The starting design is a 67-residue minibinder with three helices, set against a DUF985 domain-containing protein from Actinomycetes.

Target: MDTTTTTRQIIDTLKLEPLAICNGFFRETWRDSHSTMIYWLLPADHFSGLHAATYPEIFTYHSGAPLEMTLLDDDGKPTRHVLGPDLESGQQPHLVVPAGVWQAAHTLGEYTLSSVIVAPPFTPEMVTVADPDTLGQQYPDYAENIRALTALGRLP

Starting design: MEEKYEKAYEKARKNLGAKSGLPTSLFLDFLMDVAELKQNGEEDKIDDYMKEFEEYVKEIKEEREKQ

Backbone model:
């Protein structure tokens, strides 16, 4: 893991664990019958590859560099959105990824720390990792973009 | 992903720092441009574009070393 001292301190302080499929580090801090919430830290050497969730995911920025989220629109076209604190630059301090929307993410600096809320409560079955062949056939005009976004999630 | 693209990414990380978000951001932009070239039937331009990407990474490294 090629993380900074500050990133390591946050991981240790918040007791974050590796997140296997979506990458980064996380810890679930809230769970009841209505919702769950995690901390999610994405460091510079991780890329969250293309995936979708059955229910909306609410991202809130906390600290570090902004997070660039790449969402596929209804035609499969990648659109770029920035979760971060700089309102004058058009960054959004919180952002909702709607149910079923394909998403990828990377940090614009050393790390991004956010919280993610899911309602109803998160289960692993809610997440589908993109199969680039299947999804590319569904959106042939953007098949190569989709392939790139899935491949980046698998790089060390 | 093709080995040549993986090598280009590793060079960018080595030159610009694996603890920075810049190599990943630049490489994503590069891959999106390659995707557009492929979709438009301009695959013959990819090698030249990859060379331009690698030269741009070196320029950023050199500018940082002057500061």
């Amino acid at each position: 893991m090629d993380t900074t001292t500050t990133t390591r301190q946050i991981i240790d302080t918040l007791k974050l664990e590796p997140l296997a499929i979506c990458n980064g580090f996380f810890r679930e801090t809230w769970r009841d019958s209505h919702s769950t919430m995690i901390y999610w830290l994405l460091p510079a050497d991780h890329f969250s590859g293309l995936h979708a969730a059955t229910y909306p995911e609410i991202f809130t920025y906390h600290s570090g560099a902004p997070l660039e989220m790449t969402l596929l629109d209804d035609d499969g076209k990648p659109t770029r959105h920035v979760l971060g604190p700089d309102l004058e630059s058009g960054q959004q301090p919180h952002l909702v990824v709607p149910a079923g929307v394909w998403q990828a993410a990377h940090t614009l600096g050393e790390y991004t720390l956010s919280s993610v809320i899911v309602a109803p409560p998160f289960t692993p079955e809610m997440v589908t990792v993109a199969d680039p062949d299947t999804l590319g056939q569904q959106y042939p005009d953007y098949a190569e973009n989709i392939r790139a976004l899935t491949a980046l999630g698998r790089l060390p | 992903m093709e080995e040549k693209y993986e090598k280009a990414y590793e060079k960018a990380r080595k030159n610009l720092g694996a603890k920075s978000g810049l190599p990943t951001s630049l490489f994503l932009d590069f891959l999106m441009d390659v995707a557009e070239l492929k979709q438009n039937g301009e695959e013959d331009k990819i090698d030249d574009y990859m060379k331009e990407f690698e030269e741009y990474v070196k320029e950023i490294k050199e500018e940082r070393e002057k500061q």

The binder's second helix supplies most of the interface. Its Thr24 and Ser25 meet target His106, Asp29 forms a salt bridge with target Arg80, and Phe27, Leu28 and Leu31 lean on target Leu152. From the first helix, Glu6 and Tyr9 reach target Leu155.

Nothing here is measured in a lab: structures and outcomes alike are computed. Each mutant is made from the running best and compared with it, and its replacements carry forward only if it takes over.

Problem: How would p.Asn15Leu and p.Lys45Leu change the interaction with the target?

Solution: They are predicted to weaken it greatly, leaving no reliable pose. These residues, in the first and third helices, have no steady target contact beforehand, so contacts do not explain the loss.

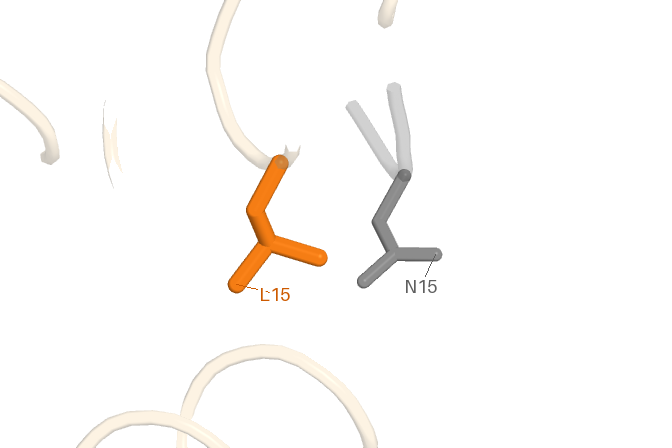
The p.Asn15Leu site is overlaid on the earlier pose, with old side chains gray, new ones orange and target residues blue, though none is close enough here. Throughout, dashed lines are the polar contacts of just the one model drawn; the text follows the consensus of the predictions, so the two can differ.

Problem: Are p.Ser25Lys and p.Leu28Asp likely to harm binding?

Solution: Yes, likely severely, and no convincing pose emerges. Ser25 originally hydrogen-bonds to target His106, and Leu28 rests against target Leu152. Putting a charge on that hydrophobic contact may be costly.

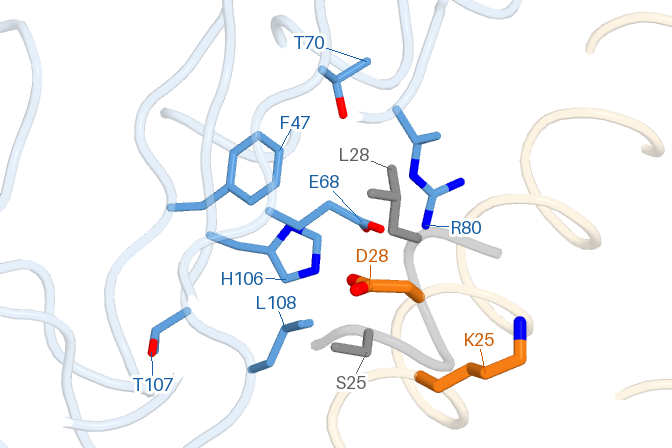
Overlaid on the earlier pose, p.Ser25Lys and p.Leu28Asp appear near target Arg80 and His106.

Problem: How do p.Pro23Ala and p.Ser25Phe change binding?

Solution: They boost predicted binding greatly, making this mutant the running best. Phe25 trades the hydrogen bond to target His106 for packing against target Glu68, Arg80 and Leu108, and its backbone bonds to Arg80. Position 23 makes no steady contact either way, but alanine may change how the second helix begins. Binder Leu28 now meets target Leu149, and Met32 meets target Lys77 and Pro78.

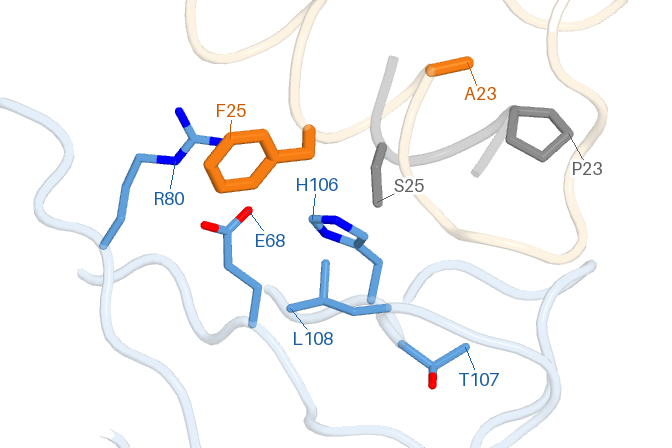
Replacements p.Pro23Ala and p.Ser25Phe appear with target Glu68, Arg80 and Leu108.

Problem: How would p.Leu28Trp and p.Met32Arg change the interaction?

Solution: They are expected to weaken it sharply, and the pose becomes uncertain. Tryptophan may crowd the site beside target Leu149, while arginine would bring positive charge toward target Lys77.

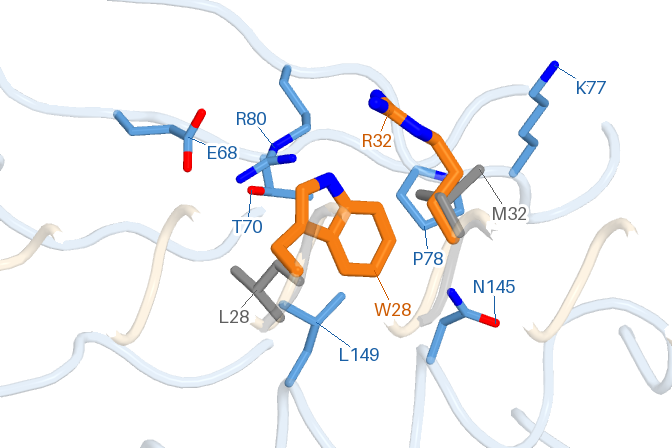
Overlaid on the earlier pose, p.Leu28Trp and p.Met32Arg appear with target Lys77, Pro78 and Leu149.

Problem: Are p.Lys19Asp and p.Leu28Ile likely to be harmful?

Solution: Yes, likely very harmful, with no dependable pose. Loop residue Lys19 starts against target Glu110, which could repel aspartate. Isoleucine branches nearer the backbone than leucine and may fit target Leu149 poorly.

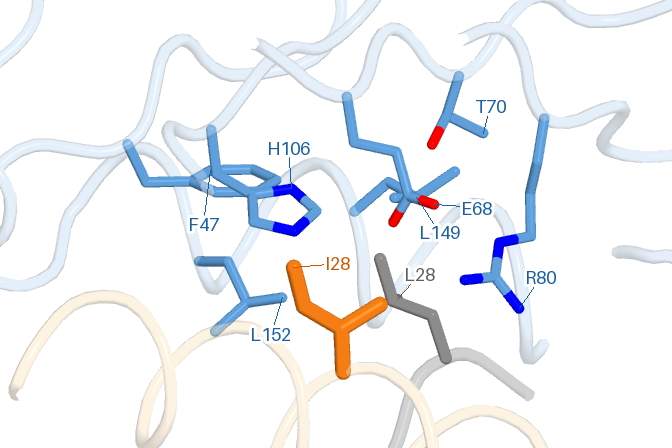
Replacement p.Leu28Ile appears with target Arg80, His106 and Leu149.

Problem: What do p.Phe25Gln and p.Gln39Ser do to binding?

Solution: They leave predicted binding about as is. Gln25 keeps the backbone bond to target Arg80 and adds a hydrogen bond to target Glu68, so the ring seems dispensable. Ser39 gives up contacts with target Asp141 and Tyr142.

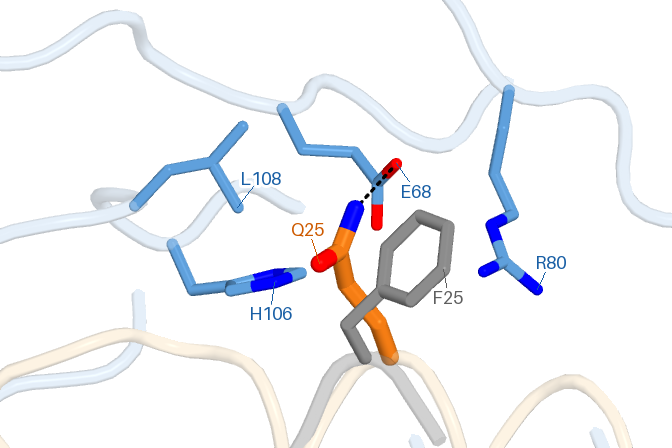
Replacement p.Phe25Gln appears with target Glu68, Arg80 and Leu108.

Problem: How would p.Ala8Leu, p.Glu10Gln, p.Phe25Ser and p.Met50Ile change the interaction?

Solution: They are predicted to strengthen it, and this mutant becomes the running best. The restored Ser25 hydrogen-bonds to target Glu68 and His106 and retains the backbone bond to target Arg80, suggesting a hydroxyl suits this polar patch. Gln10 grazes target Leu155, while Leu8 and Ile50 make no steady contact. The credit cannot be divided.

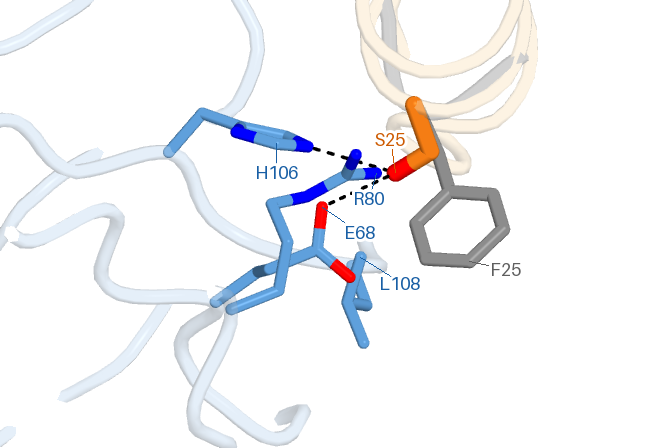
Replacement p.Phe25Ser appears with target Glu68, Arg80 and His106.

Problem: Are p.Tyr9Arg, p.Arg13Asn, p.Lys19Arg and p.Leu28Met likely to harm binding?

Solution: Yes, likely harmful. Arg9 keeps target Leu152 but loses Leu155, perhaps for want of a broad ring. Asn13 loses a faint contact with target Asp45, Arg19 moves from target Glu110 to Ala44, and Met28 exchanges target Arg80 for Ala148.

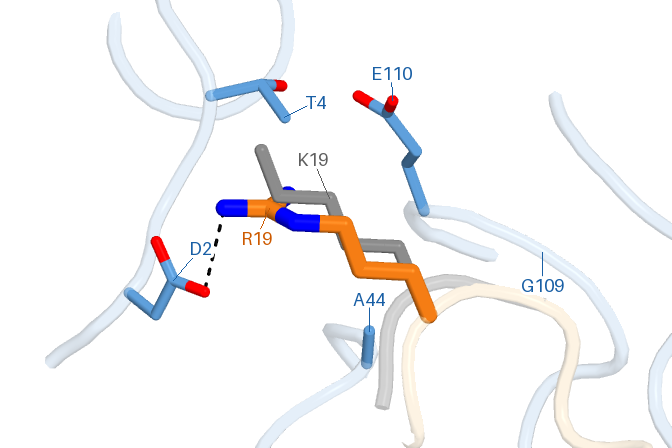
Replacement p.Lys19Arg appears with target Ala44 and Glu110.

Problem: Briefly, how do p.Glu6Lys, p.Arg13Gln, p.Ala18Leu and p.Phe27Tyr change binding?

Solution: They erode predicted binding. Positions 6 and 13 lose light contacts with target Leu155 and Asp45, while 18 and 27 stay marginal. Binder Glu2 swaps its backbone bond to target Glu144 for a salt bridge with Arg147. No single cause stands out.

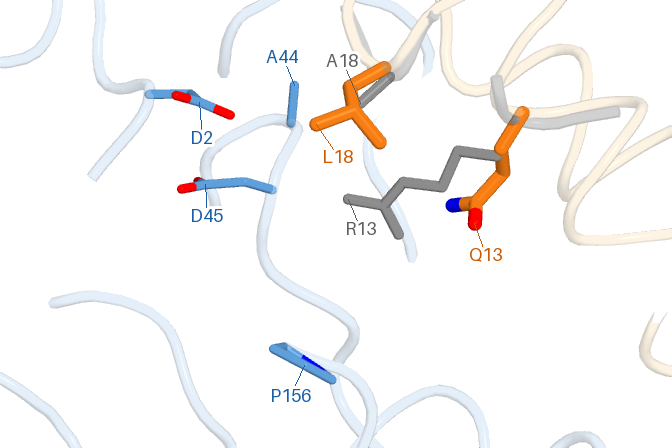
Replacements p.Arg13Gln and p.Ala18Leu appear with target Ala44 and Asp45.

Problem: How would p.Gln10Glu, p.Asn15Glu, p.Ile50Met and p.Glu59Lys change the interaction?

Solution: They likely wouldn't change it much. Position 10 still skims target Leu155, and the others make no steady contact. Reverting 10 and 50 without clear cost hints that neither drove the earlier gain.

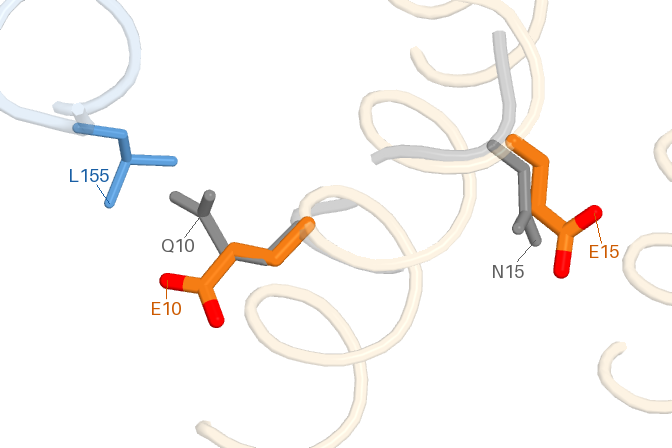
Replacements p.Gln10Glu and p.Asn15Glu appear with target Leu155.

Problem: Are p.Gln10Arg, p.Gly21Ser, p.Thr24Ser and p.Asp29Ile likely to be harmful?

Solution: Yes, likely very harmful. Ile29 cannot form the salt bridge with target Arg80, and binder Ser25 loses its bonds to target Glu68 and Arg80. Ser21 gains a hydrogen bond to target Gly109, while positions 10 and 24 keep their contacts. Disruption around Arg80 is a plausible cause.

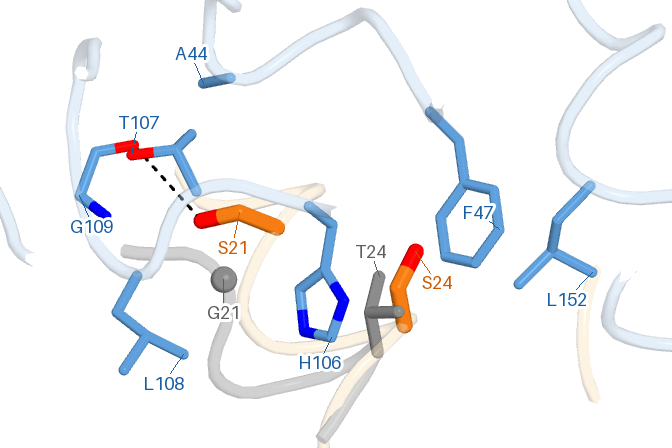
Replacements p.Gly21Ser and p.Thr24Ser appear with target Phe47, His106 and Gly109.

Problem: What do p.Gln10Lys and p.Lys19Gln do to binding?

Solution: They leave modelled binding roughly as is. Lys10 settles against target Leu155 and Pro156, while Gln19 lets go of target Glu110. That loop contact seems expendable, or else is compensated.

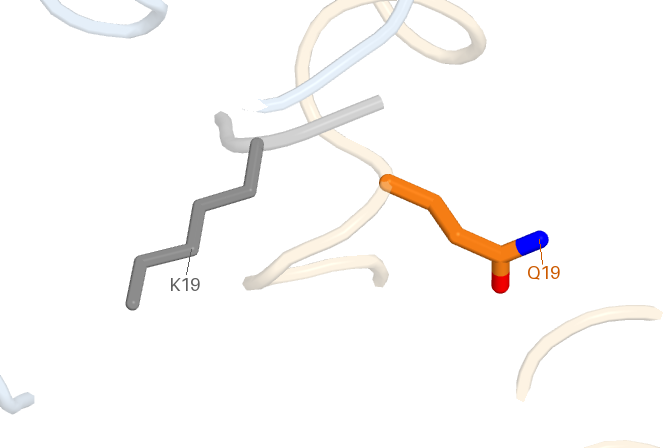
The p.Lys19Gln site appears with the old binder overlaid on the new pose and no target residue nearby.

Problem: How would p.Met1Val, p.Arg13Glu, p.Leu28Tyr and p.Asp29Asn change the interaction?

Solution: They are predicted to weaken it greatly, and the pose shifts. Tyr28 touches more of the target, hydrogen-bonding to Thr70, but its bulk may displace the helix. Asn29 reduces the salt bridge with target Arg80 to a hydrogen bond, Glu13 approaches the like-charged target Asp45, and Val1 moves to target Ala151 and Leu155.

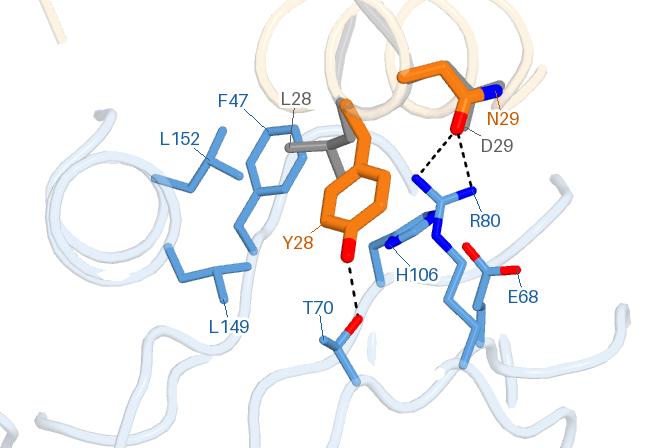
With the old binder overlaid on the new pose, p.Leu28Tyr and p.Asp29Asn appear near target Thr70 and Arg80.

Problem: Are p.Glu6Gln, p.Gly21Arg, p.Ala35Glu and p.Gln39Asp likely to harm binding?

Solution: Yes, likely severely, with no trustworthy pose. Gly21 skirts target residues 106 to 109, where arginine may not fit. Ala35 and Gln39 start against target Tyr142 and Asp141, a stretch that may repel added acids. Glu6 only brushes target Leu155.

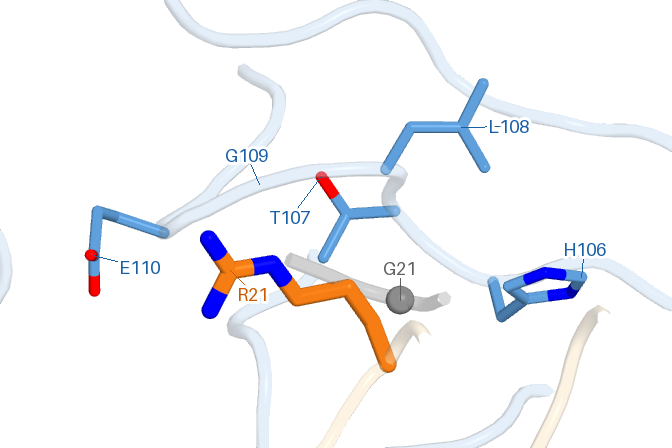
Replacement p.Gly21Arg appears beside target His106 through Glu110.

Problem: In short, how do p.Glu2Lys, p.Ser25Arg, p.Leu28Pro and p.Met32Phe change binding?

Solution: They erode predicted binding heavily, and the binder shifts. Arg25 abandons target Glu68, Arg80 and His106 for Leu108. Pro28 loses target Leu149 and probably distorts its helix. Phe32 spreads across target Glu68, Thr70 and Pro78 to Arg80, while Lys2 keeps its backbone bond to target Glu144.

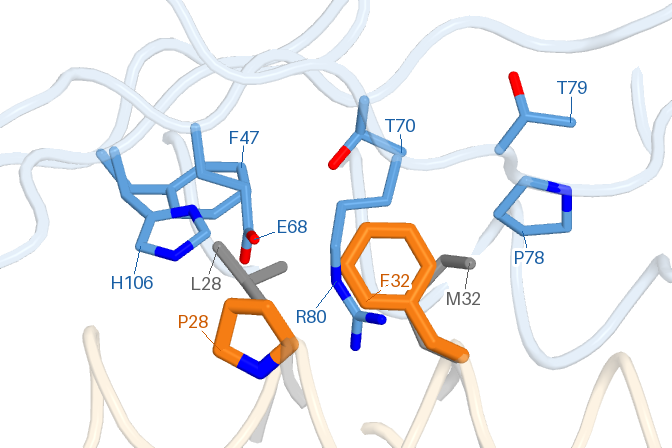
With the old binder overlaid on the new pose, p.Leu28Pro and p.Met32Phe appear near target Pro78, Arg80 and His106.

Problem: How would p.Glu2Lys, p.Tyr9Lys, p.Arg13Gly and p.Gln39Asp change the interaction?

Solution: They are expected to weaken it greatly, and the binder docks differently. Positions 2, 9 and 13 all lose target contact, suggesting the first helix has lost its footing. Asp39 leaves target Asp141 for a salt bridge with Lys77.

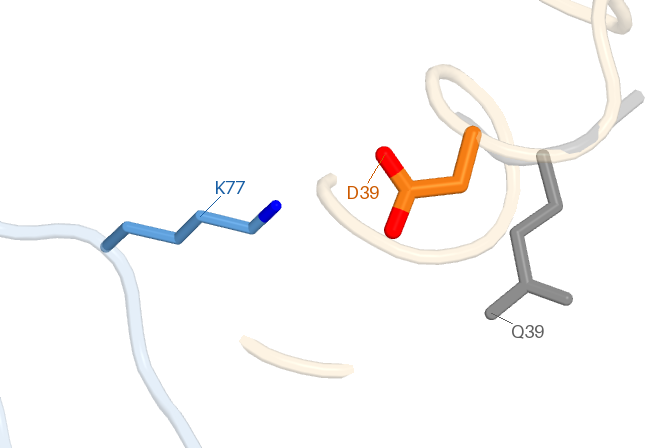
With the old binder overlaid on the new pose, p.Gln39Asp appears beside target Lys77.

Problem: Are p.Gln10Tyr and p.Thr24Glu likely to be harmful?

Solution: No, likely neutral. Glu24 lies against target Phe47 and His106 as threonine does, so this site seems to accept a longer, charged side chain. Tyr10 loses only a glancing contact with target Leu155.

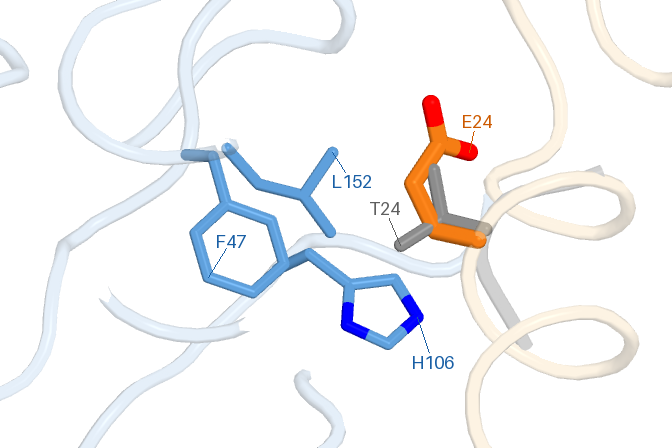
Replacement p.Thr24Glu appears with target Phe47 and His106.

Problem: What do p.Arg13Ala and p.Phe27Tyr do to binding?

Solution: They erode predicted binding. Ala13 no longer reaches target Asp45, and Tyr27 still just grazes target Ala148. Binder Glu2 and Tyr9 lose contacts with target Glu144 and Leu155, suggesting an indirect effect. An earlier mutant altering both positions also declines, but neither separates them.

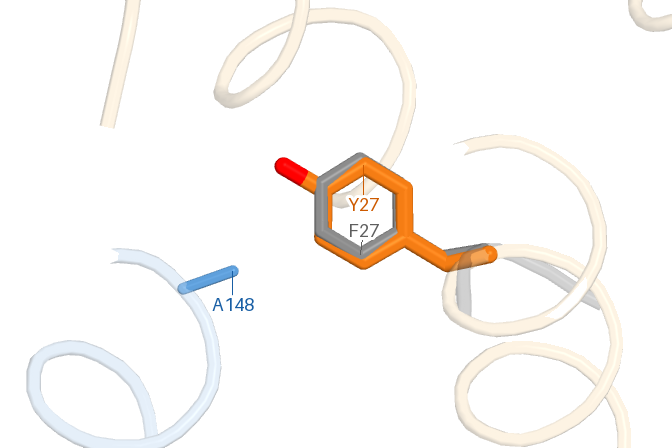
Replacement p.Phe27Tyr appears with target Ala148.

Problem: How would p.Glu2Ile, p.Tyr5Phe, p.Ala18Gly and p.Leu31Ala change the interaction?

Solution: They are predicted to weaken it greatly. Ala31 keeps the backbone bond to target Asn145 but loses leucine's packing, possibly leaving a gap. Ile2 moves from target Glu144 to Arg147, Phe5 stays against Glu144, and Gly18 loses slight contacts with target Ala44 and Gly109.

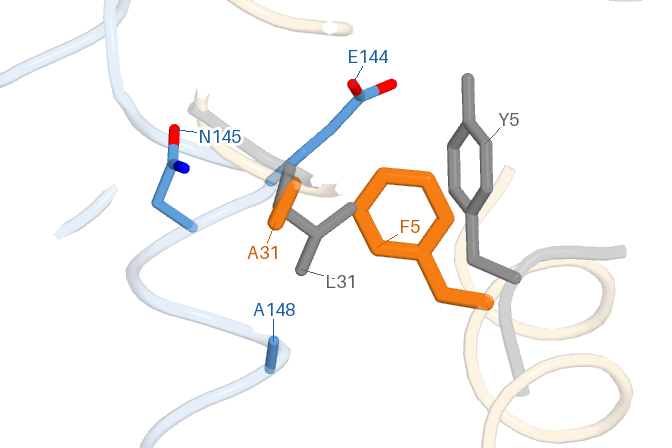
Replacements p.Tyr5Phe and p.Leu31Ala appear with target Glu144, Asn145 and Ala148.

The best design overall is the seventh mutant: MEEKYEKLYQKARKNLGAKSGLATSLFLDFLMDVAELKQNGEEDKIDDYIKEFEEYVKEIKEEREKQ

It carries p.Ala8Leu, p.Glu10Gln, p.Pro23Ala and p.Met50Ile, with serine back at 25. Its interface is confidently modelled, and its predicted binding is far better than the start's. None of these replacements makes a firm target contact, so they may work through the binder's shape.

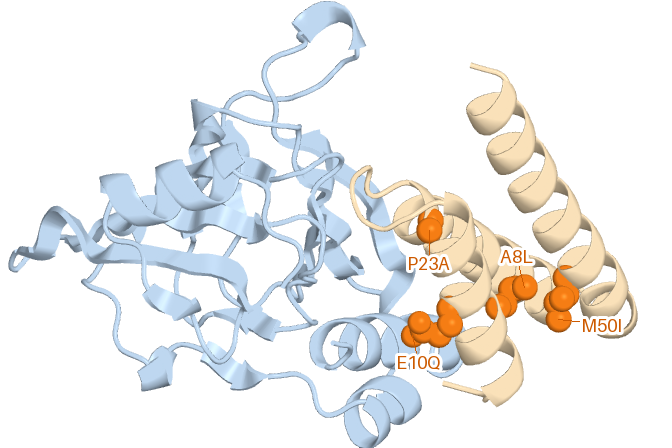
The final complex shows the target in pale blue, the binder in pale orange and side chains differing from the start as orange spheres.

The predictions favor a second helix that begins with Ala23 and lies across target Glu68, Arg80 and His106. Serine suits binder position 25, though phenylalanine and glutamine are accommodated. Leucine is favored at 28, against target Arg80 and Leu149, and aspartate at 29, paired with Arg80. Hydrophobic Leu31 and Met32 cover target Asn145, Lys77 and Pro78, while Tyr9 covers target Leu152 and Leu155. Positions 10 and 24 appear more forgiving.

The predictions disfavor mutants that replace Leu28, Asp29, Tyr9, Glu2 or Arg13, enlarge Gly21, put a positive charge at 25 or 32, or place tyrosine at 27 or aspartate at 39. Each warning rests on replacements made in combination, so it identifies a suspect and leaves the cause unproven.